# Fitting a nanobody to RuvC

The starting design is a 116-residue nanobody set against a mostly helical surface of RuvC, a crossover junction endodeoxyribonuclease from the Parcubacteria group.

Target sequence: MHVLAIDPGFGRMGVAVLESGLAHKIPHVSYSACITTNPKDALKDRLFSIGSELERIITAHSPQVLAIEKLFFAANQKTALSVAEARGVALYEAARQGLSIFEYTPLQIKTAVTGYGGAPKQQVADMVMKLVSFAPQKKNPSSRKIGDDEFDAIAIGITHLAYLHSYRQ

Starting nanobody: EVQLVESGGGLVQAGGSLRLFCAASGFTFDDYNMAWLRQAPGKRREWVALIWYFGVTVYADSVKDRFTISRDNAKNTVSLQMNSLKPEDTAIYFCARWNVAEYDLWGQGTQVTVSS

Co-folded model of the target and the binder:
Amino acid sequence: MHVLAIDPGFGRMGVAVLESGLAHKIPHVSYSACITTNPKDALKDRLFSIGSELERIITAHSPQVLAIEKLFFAANQKTALSVAEARGVALYEAARQGLSIFEYTPLQIKTAVTGYGGAPKQQVADMVMKLVSFAPQKKNPSSRKIGDDEFDAIAIGITHLAYLHSYRQ
Amino acid sequence: EVQLVESGGGLVQAGGSLRLFCAASGFTFDDYNMAWLRQAPGKRREWVALIWYFGVTVYADSVKDRFTISRDNAKNTVSLQMNSLKPEDTAIYFCARWNVAEYDLWGQGTQVTVSS
């Protein structure tokens, strides 16, 4: 099972590909990145860039599932709309390539990773690093600088695999 | 029947150690995440530690480095080693099964009392 996990964003979108291991083995992160766009570019070009990069990732890693964070309303409507547009591109690319799509709330993600919903963000990040393994890299494991957006994407992927495992019981 | 049964509670002096056990029966133990929670008098039940079905552990900050959760899949048990105990650790300790959405099975609890 290969899961594409996305932490939606417009200027920065976290992505990760997780592989479920054999029974009772921790998941493996085979890919993670932060897709960025230049805020000075036109909207259509930024959205096209996001979609093109997601197409490349889906083609290269052949995931069966998209796991993506649900949007929640924020006070800044302008920022929320841009994130929704980028998220829509991600949903379109996943659907176009036949992925099953699953959505998770921030509370579901935090609870699945730490066992309770009140966990601080740092505890979530620390736990993510314990819950997955990474492919050995040539020099540095993924350059050793996994950003916040990548951690968030990995957490979403862990959440999906945990729910899938629980459902199958 | 599906159940969790805790044991190992008791009275201990501050600074001491105690080991709790939880015996599981009636379900495929190896497939489930397991947790310890506790409830002090007059307080809400709080999470203490979790162990994933694949062995990874996570702890509340208040017990980190003092408590160790572990599991023995051959014996269908989860245990909590508690070291450097403090009076504020006094509580009823519950074993629970975690299905990612909720704690869907609970033991009856075992009392831990830490005297100063």

Numbering is sequential along each chain. In the binder's CDR2 loop, Trp52, Phe54 and Val56 gather around target Leu131. In CDR3, Val100 rests against target Ala112, Ala162 and Tyr163, while Tyr103 hydrogen-bonds to the backbone of target Gly115. CDR1 adds backbone hydrogen bonds to target His24 and His165. All structures and binding effects here are model predictions, and experiments might disagree.

Each variant mutates the working design, the best nanobody so far.

## 1. Trp52 to Tyr, Val100 to Ile

Predicted affinity decreases when Trp52 becomes Tyr and Val100 becomes Ile. Both original side chains touch target Ala112 and Ala162, so the pair may disturb a shared hydrophobic patch. The variant cannot be placed reliably, leaving its contacts unknown.

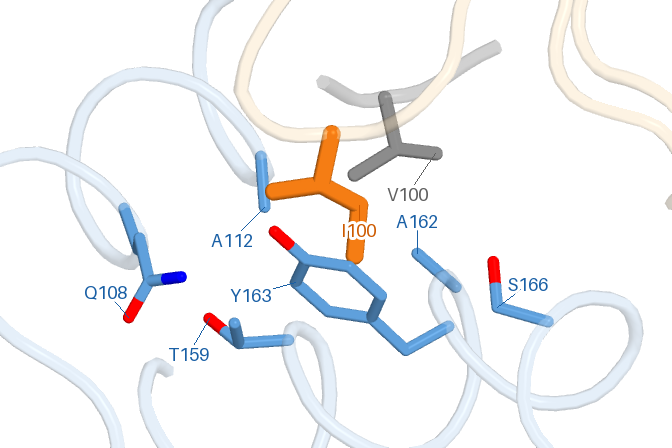
Val100 to Ile near target Ala112, Ala162 and Tyr163, with the old side chain gray, the new one orange and target residues blue. Throughout, dashed lines are the polar contacts of just the one model drawn; the text counts only contacts that most of the models share.

## 2. Asp31 to Asn, Tyr59 to Phe

Mutating Asp31 to Asn and Tyr59 to Phe is computed to be unfavorable. Asp31 bonds to target His165 through its backbone, which Asn also has, and Tyr59 only grazes target Gln123. These contacts do not explain the loss, and the new pose is uncertain.

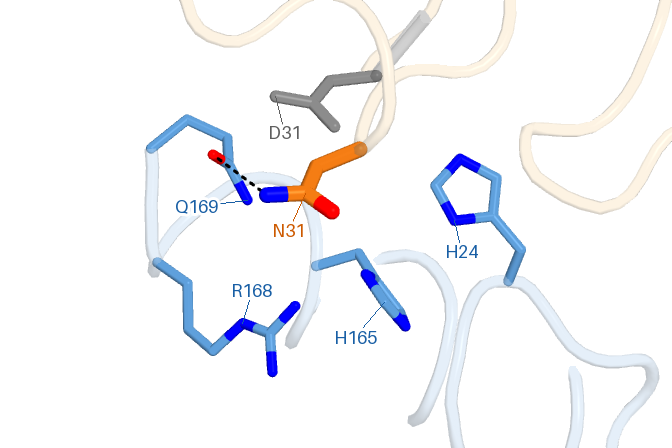
Asp31 to Asn beside target His165 and Gln169.

## 3. Phe54 to Tyr, Val56 to Ala

For Phe54 to Tyr with Val56 to Ala, the predicted effect is negative. Phe54 lies along target His24 through Pro27 and shares target Leu131 with Val56. No dependable pose emerges, but an added hydroxyl and a shortened side chain could each weaken this nonpolar cluster.

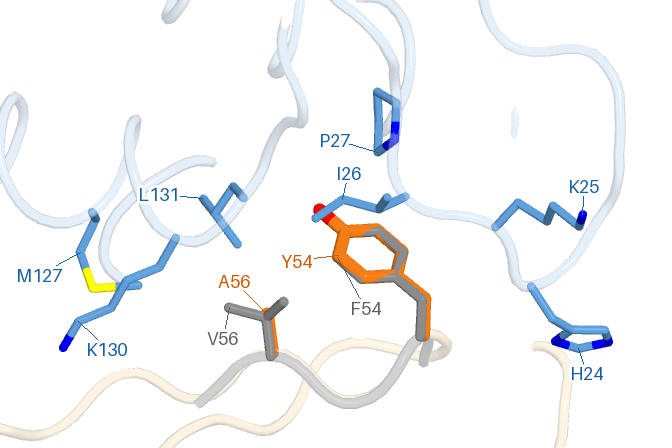
Phe54 to Tyr and Val56 to Ala near target Ile26, Lys130 and Leu131.

## 4. Leu50 to Phe, Val100 to Ile

The variant combining Leu50 to Phe and Val100 to Ile is inferior by the score. Leu50 just brushes target Thr114 and Gly115, and Val100 already meets the target. Enlarging both might crowd the interface, though the variant's placement is too uncertain to tell.

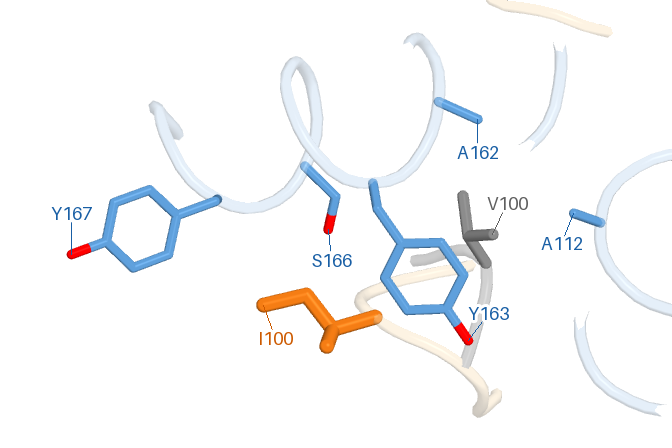
Val100 to Ile, overlaid on the earlier pose, near target Ala112, Ala162 and Tyr163.

## 5. Phe54 to Trp, Tyr103 to Asp

With Phe54 to Trp and Tyr103 to Asp, predicted affinity decreases. Trp may be too wide beside target Ile26 and Leu131, while Asp, normally charged, cannot donate a hydrogen bond to target Gly115. There is no reliable pose to confirm either idea, and the starting design stays.

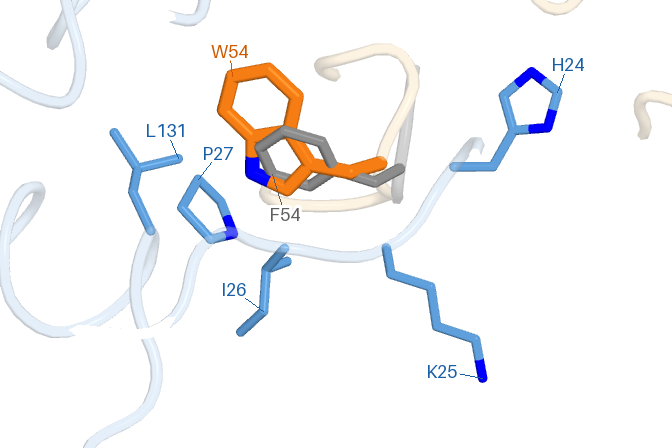
Phe54 to Trp, overlaid on the earlier pose, beside target Ile26, Pro27 and Leu131.

## 6. Asp30 to Ser, Leu50 to Gly

With Asp30 to Ser and Leu50 to Gly, predicted affinity increases greatly, and this becomes the working design. Neither new residue contacts the target steadily, and position 30 loses its backbone bond to target His24.

The neighbors shift, however. Binder Trp52 trades target Ala112 and Ala162 for Thr114 and Met127, binder Trp47 reaches target Gly115, and binder Trp98 leaves target Thr111. Removing the leucine may give nearby rings room to settle, although the mutations cannot be credited separately.

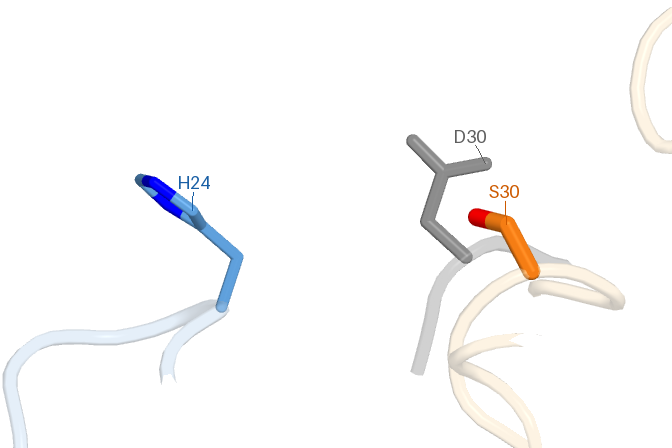
Asp30 to Ser beside target His24.

## 7. Asp31 to Tyr, Ala101 to Ser

Changing Asp31 to Tyr and Ala101 to Ser is computed to be strongly unfavorable. Tyr31 keeps the old contacts and adds target His24. Ser101 loses touch with target Thr111 but hydrogen-bonds to target Tyr163 and the Gln108 backbone. The contacts do not explain this drop: additional interactions need not make a better interface.

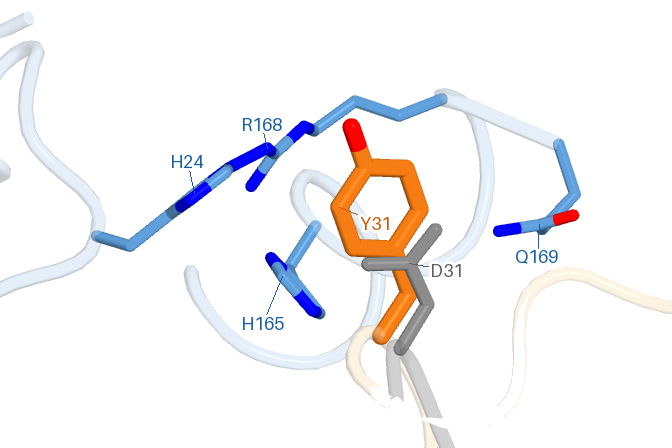
Asp31 to Tyr near target His24, His165 and Gln169.

## 8. Tyr59 to Trp, Val100 to Tyr

The predicted effect of Tyr59 to Trp with Val100 to Tyr is strongly negative. Position 59 retains its backbone bond to target Gln123. Tyr100 exchanges target Tyr163 for His165, while binder Asp31 loses target His165 and Gln169. The larger ring may displace CDR1, at a cost that gains elsewhere in CDR3 do not repay.

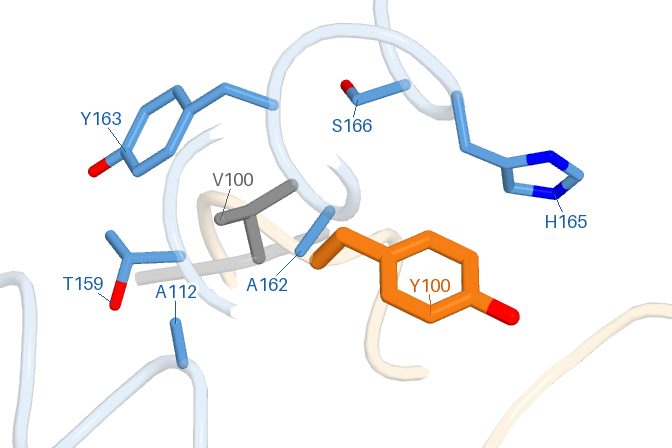
Val100 to Tyr among target Ala162, Tyr163 and His165.

## 9. Tyr59 to Phe, Tyr103 to Glu

Pairing Tyr59 to Phe with Tyr103 to Glu is far inferior by the score. Phe could preserve the backbone bond to target Gln123, whereas Glu lacks the hydroxyl that Tyr103 can offer target Gly115. Position 103 is thus the likelier cause, though the new geometry is unresolved.

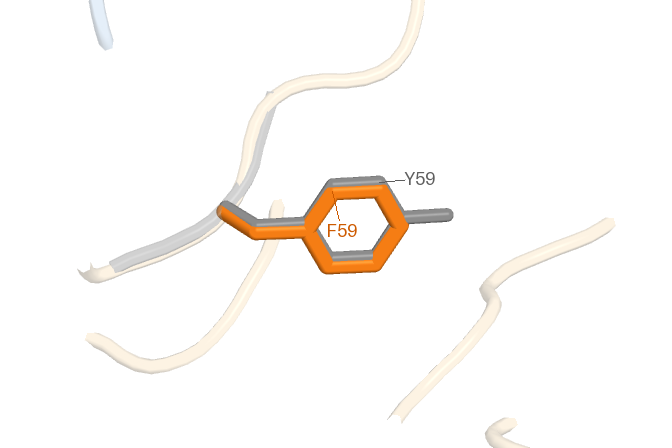
Tyr59 to Phe, overlaid on the earlier pose, with no target residue close enough to draw.

## 10. Trp52 to Phe, Ala101 to Asp

Mutating Trp52 to Phe and Ala101 to Asp is computed to be favorable, and both carry forward. The smaller ring keeps target Met127 and Leu131 but gives up Val113 and Thr114. Asp101 stays against target Gln108 and Thr111 and adds hydrogen bonds to target Gln108 and Tyr163, both suitable donors for a carboxylate. Binder Val100 also gains a backbone-to-backbone bond with target Ala112. These polar gains plausibly outweigh the lost packing.

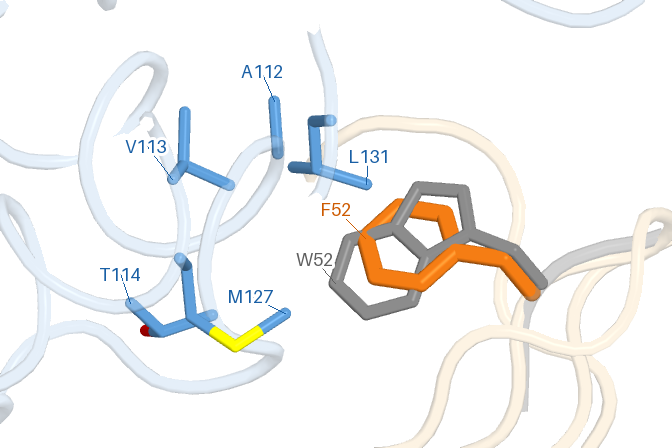
Trp52 to Phe near target Val113, Met127 and Leu131.

## 11. Phe52 to Ser, Phe54 to Tyr

When Phe52 becomes Ser and Phe54 becomes Tyr, predicted affinity decreases sharply. Both phenylalanines cover target Leu131, with target Met127 and Ile26 alongside. More polar replacements probably suit this greasy surface poorly, although their contacts cannot be assigned.

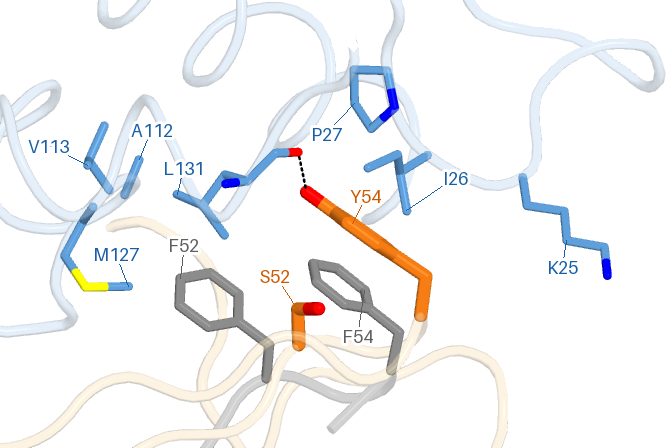
Phe52 to Ser and Phe54 to Tyr around target Ile26, Met127 and Leu131.

## 12. Phe52 to His, Tyr103 to Gln

Phe52 to His with Tyr103 to Gln has a strongly negative predicted effect. The binding geometry is uncertain. His puts polar nitrogens where Phe meets target Met127 and Leu131, and Gln may be too short to reach target Gly115.

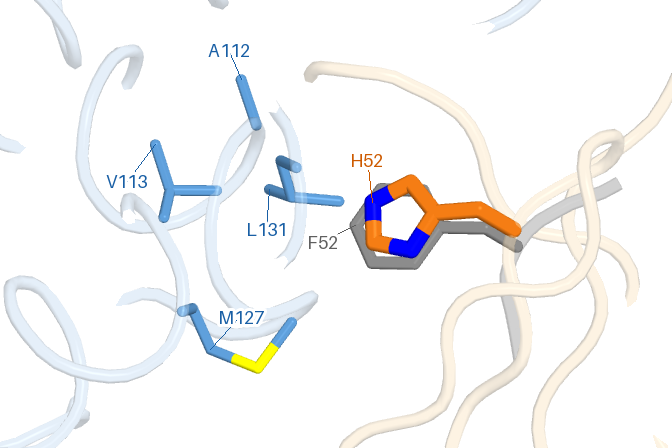
Phe52 to His beside target Val113, Met127 and Leu131.

## 13. Trp98 to Gln, Tyr103 to Trp

The variant with Trp98 to Gln and Tyr103 to Trp is far inferior by the score. Trp98 bonds to the backbone of target Thr111 and lies over target Ala112, Thr114 and Gly115. Replacing it together with Tyr103 may loosen the hold on this whole segment, and no trustworthy pose results.

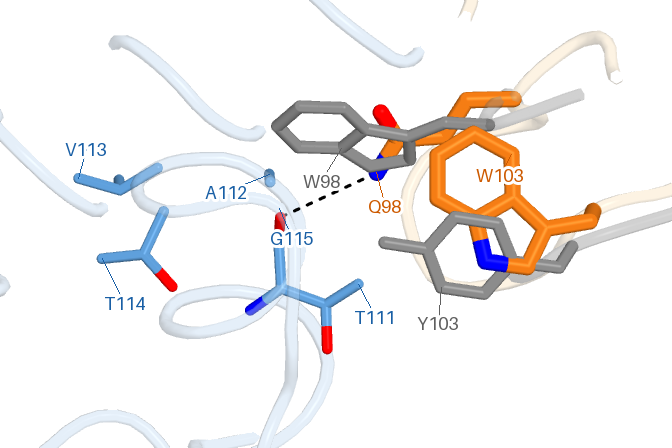
Trp98 to Gln and Tyr103 to Trp along target Thr111 through Gly115.

## 14. Thr57 to Lys, Tyr103 to Arg

Changing Thr57 to Lys and Tyr103 to Arg is computed to be highly unfavorable. Thr57 skims target Met127 and Lys130, so a lysine there could meet charge repulsion. Flexible Arg may also fail to reproduce the bond to target Gly115. Without a settled pose, both ideas remain tentative.

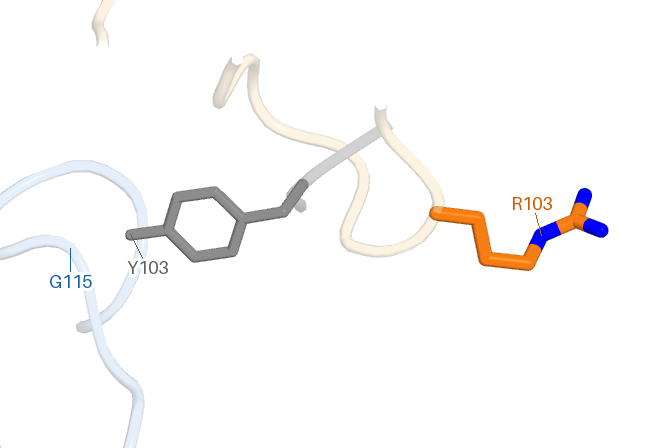
Tyr103 to Arg, overlaid on the earlier pose, beside target Gly115.

## 15. Val100 to Ile, Glu102 to Gly

For Val100 to Ile with Glu102 to Gly, the predicted effect is positive, and both enter the working design. Ile100 loses the backbone bond to target Ala112 but nestles against that residue and target Tyr104, retaining Ala162 and Tyr163. Position 102 still only grazes target Thr111. Binder Asn99 and Asp101 gain hydrogen bonds to target Tyr167, while losses include binder Trp98's bond to target Thr111.

Ile100 also appears in the unfavorable variants 1 and 4. Its value may depend on its neighbors, or Gly102 may help by letting the loop adjust.

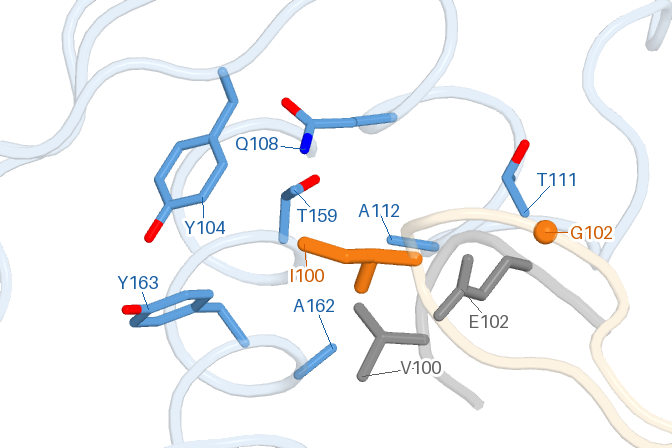
Val100 to Ile and Glu102 to Gly near target Tyr104, Thr111, Ala112 and Tyr163.

## 16. Val58 to Met, Ile100 to Trp

With Val58 to Met and Ile100 to Trp, predicted affinity decreases steeply. Val58 touches target Met127, and Ile100 fits among target Tyr104, Ala112, Ala162 and Tyr163. Trp probably overfills this pocket, echoing variant 8, but the pose is unreliable and Met may contribute.

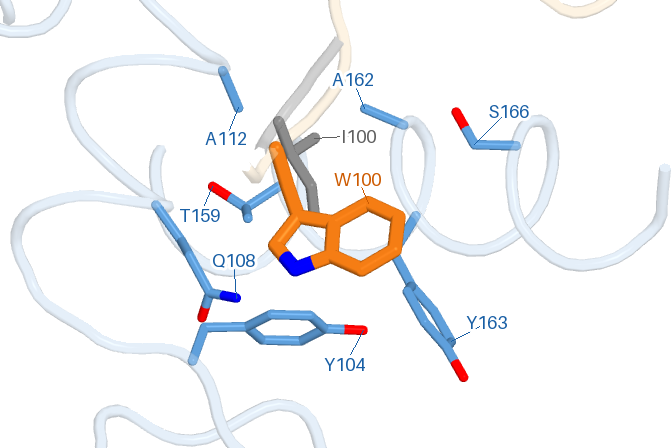
Ile100 to Trp among target Tyr104, Ala112, Ala162 and Tyr163.

## What this target wants

Variant 15 is the best design, far superior to the start by the score. It carries Ser30, Gly50, Phe52, Ile100, Asp101 and Gly102, and its interface is predicted with confidence.

Final nanobody: EVQLVESGGGLVQAGGSLRLFCAASGFTFSDYNMAWLRQAPGKRREWVAGIFYFGVTVYADSVKDRFTISRDNAKNTVSLQMNSLKPEDTAIYFCARWNIDGYDLWGQGTQVTVSS

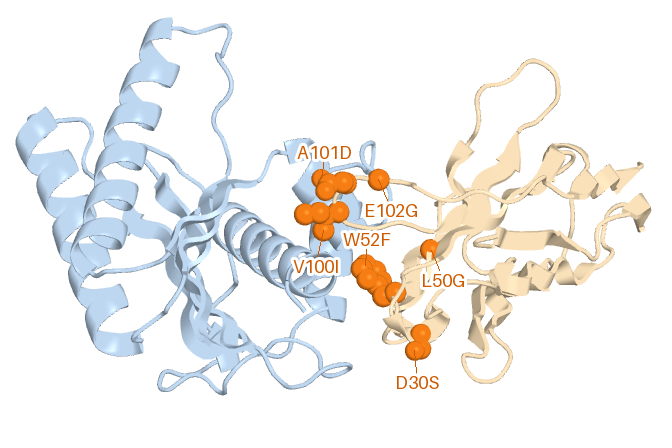
The final complex, with the target pale blue, the binder pale orange and side chains that differ from the start as orange spheres.

Because mutations come in pairs, preferences at single positions are inferences. The predictions favor nonpolar cover for target Leu131 and Met127, supplied by binder Phe52, Phe54, Val56 and Val58, together with a small residue at position 50. In CDR3 they favor a medium, branched hydrophobic side chain at 100, hydrogen-bonding Asn99 and Asp101 facing target Tyr167 and Gln108, and Trp98 and Tyr103 retained beside target Gly115.

They disfavor more polar side chains at binder positions 52 and 54, large rings at 100, and every tested replacement of Tyr103.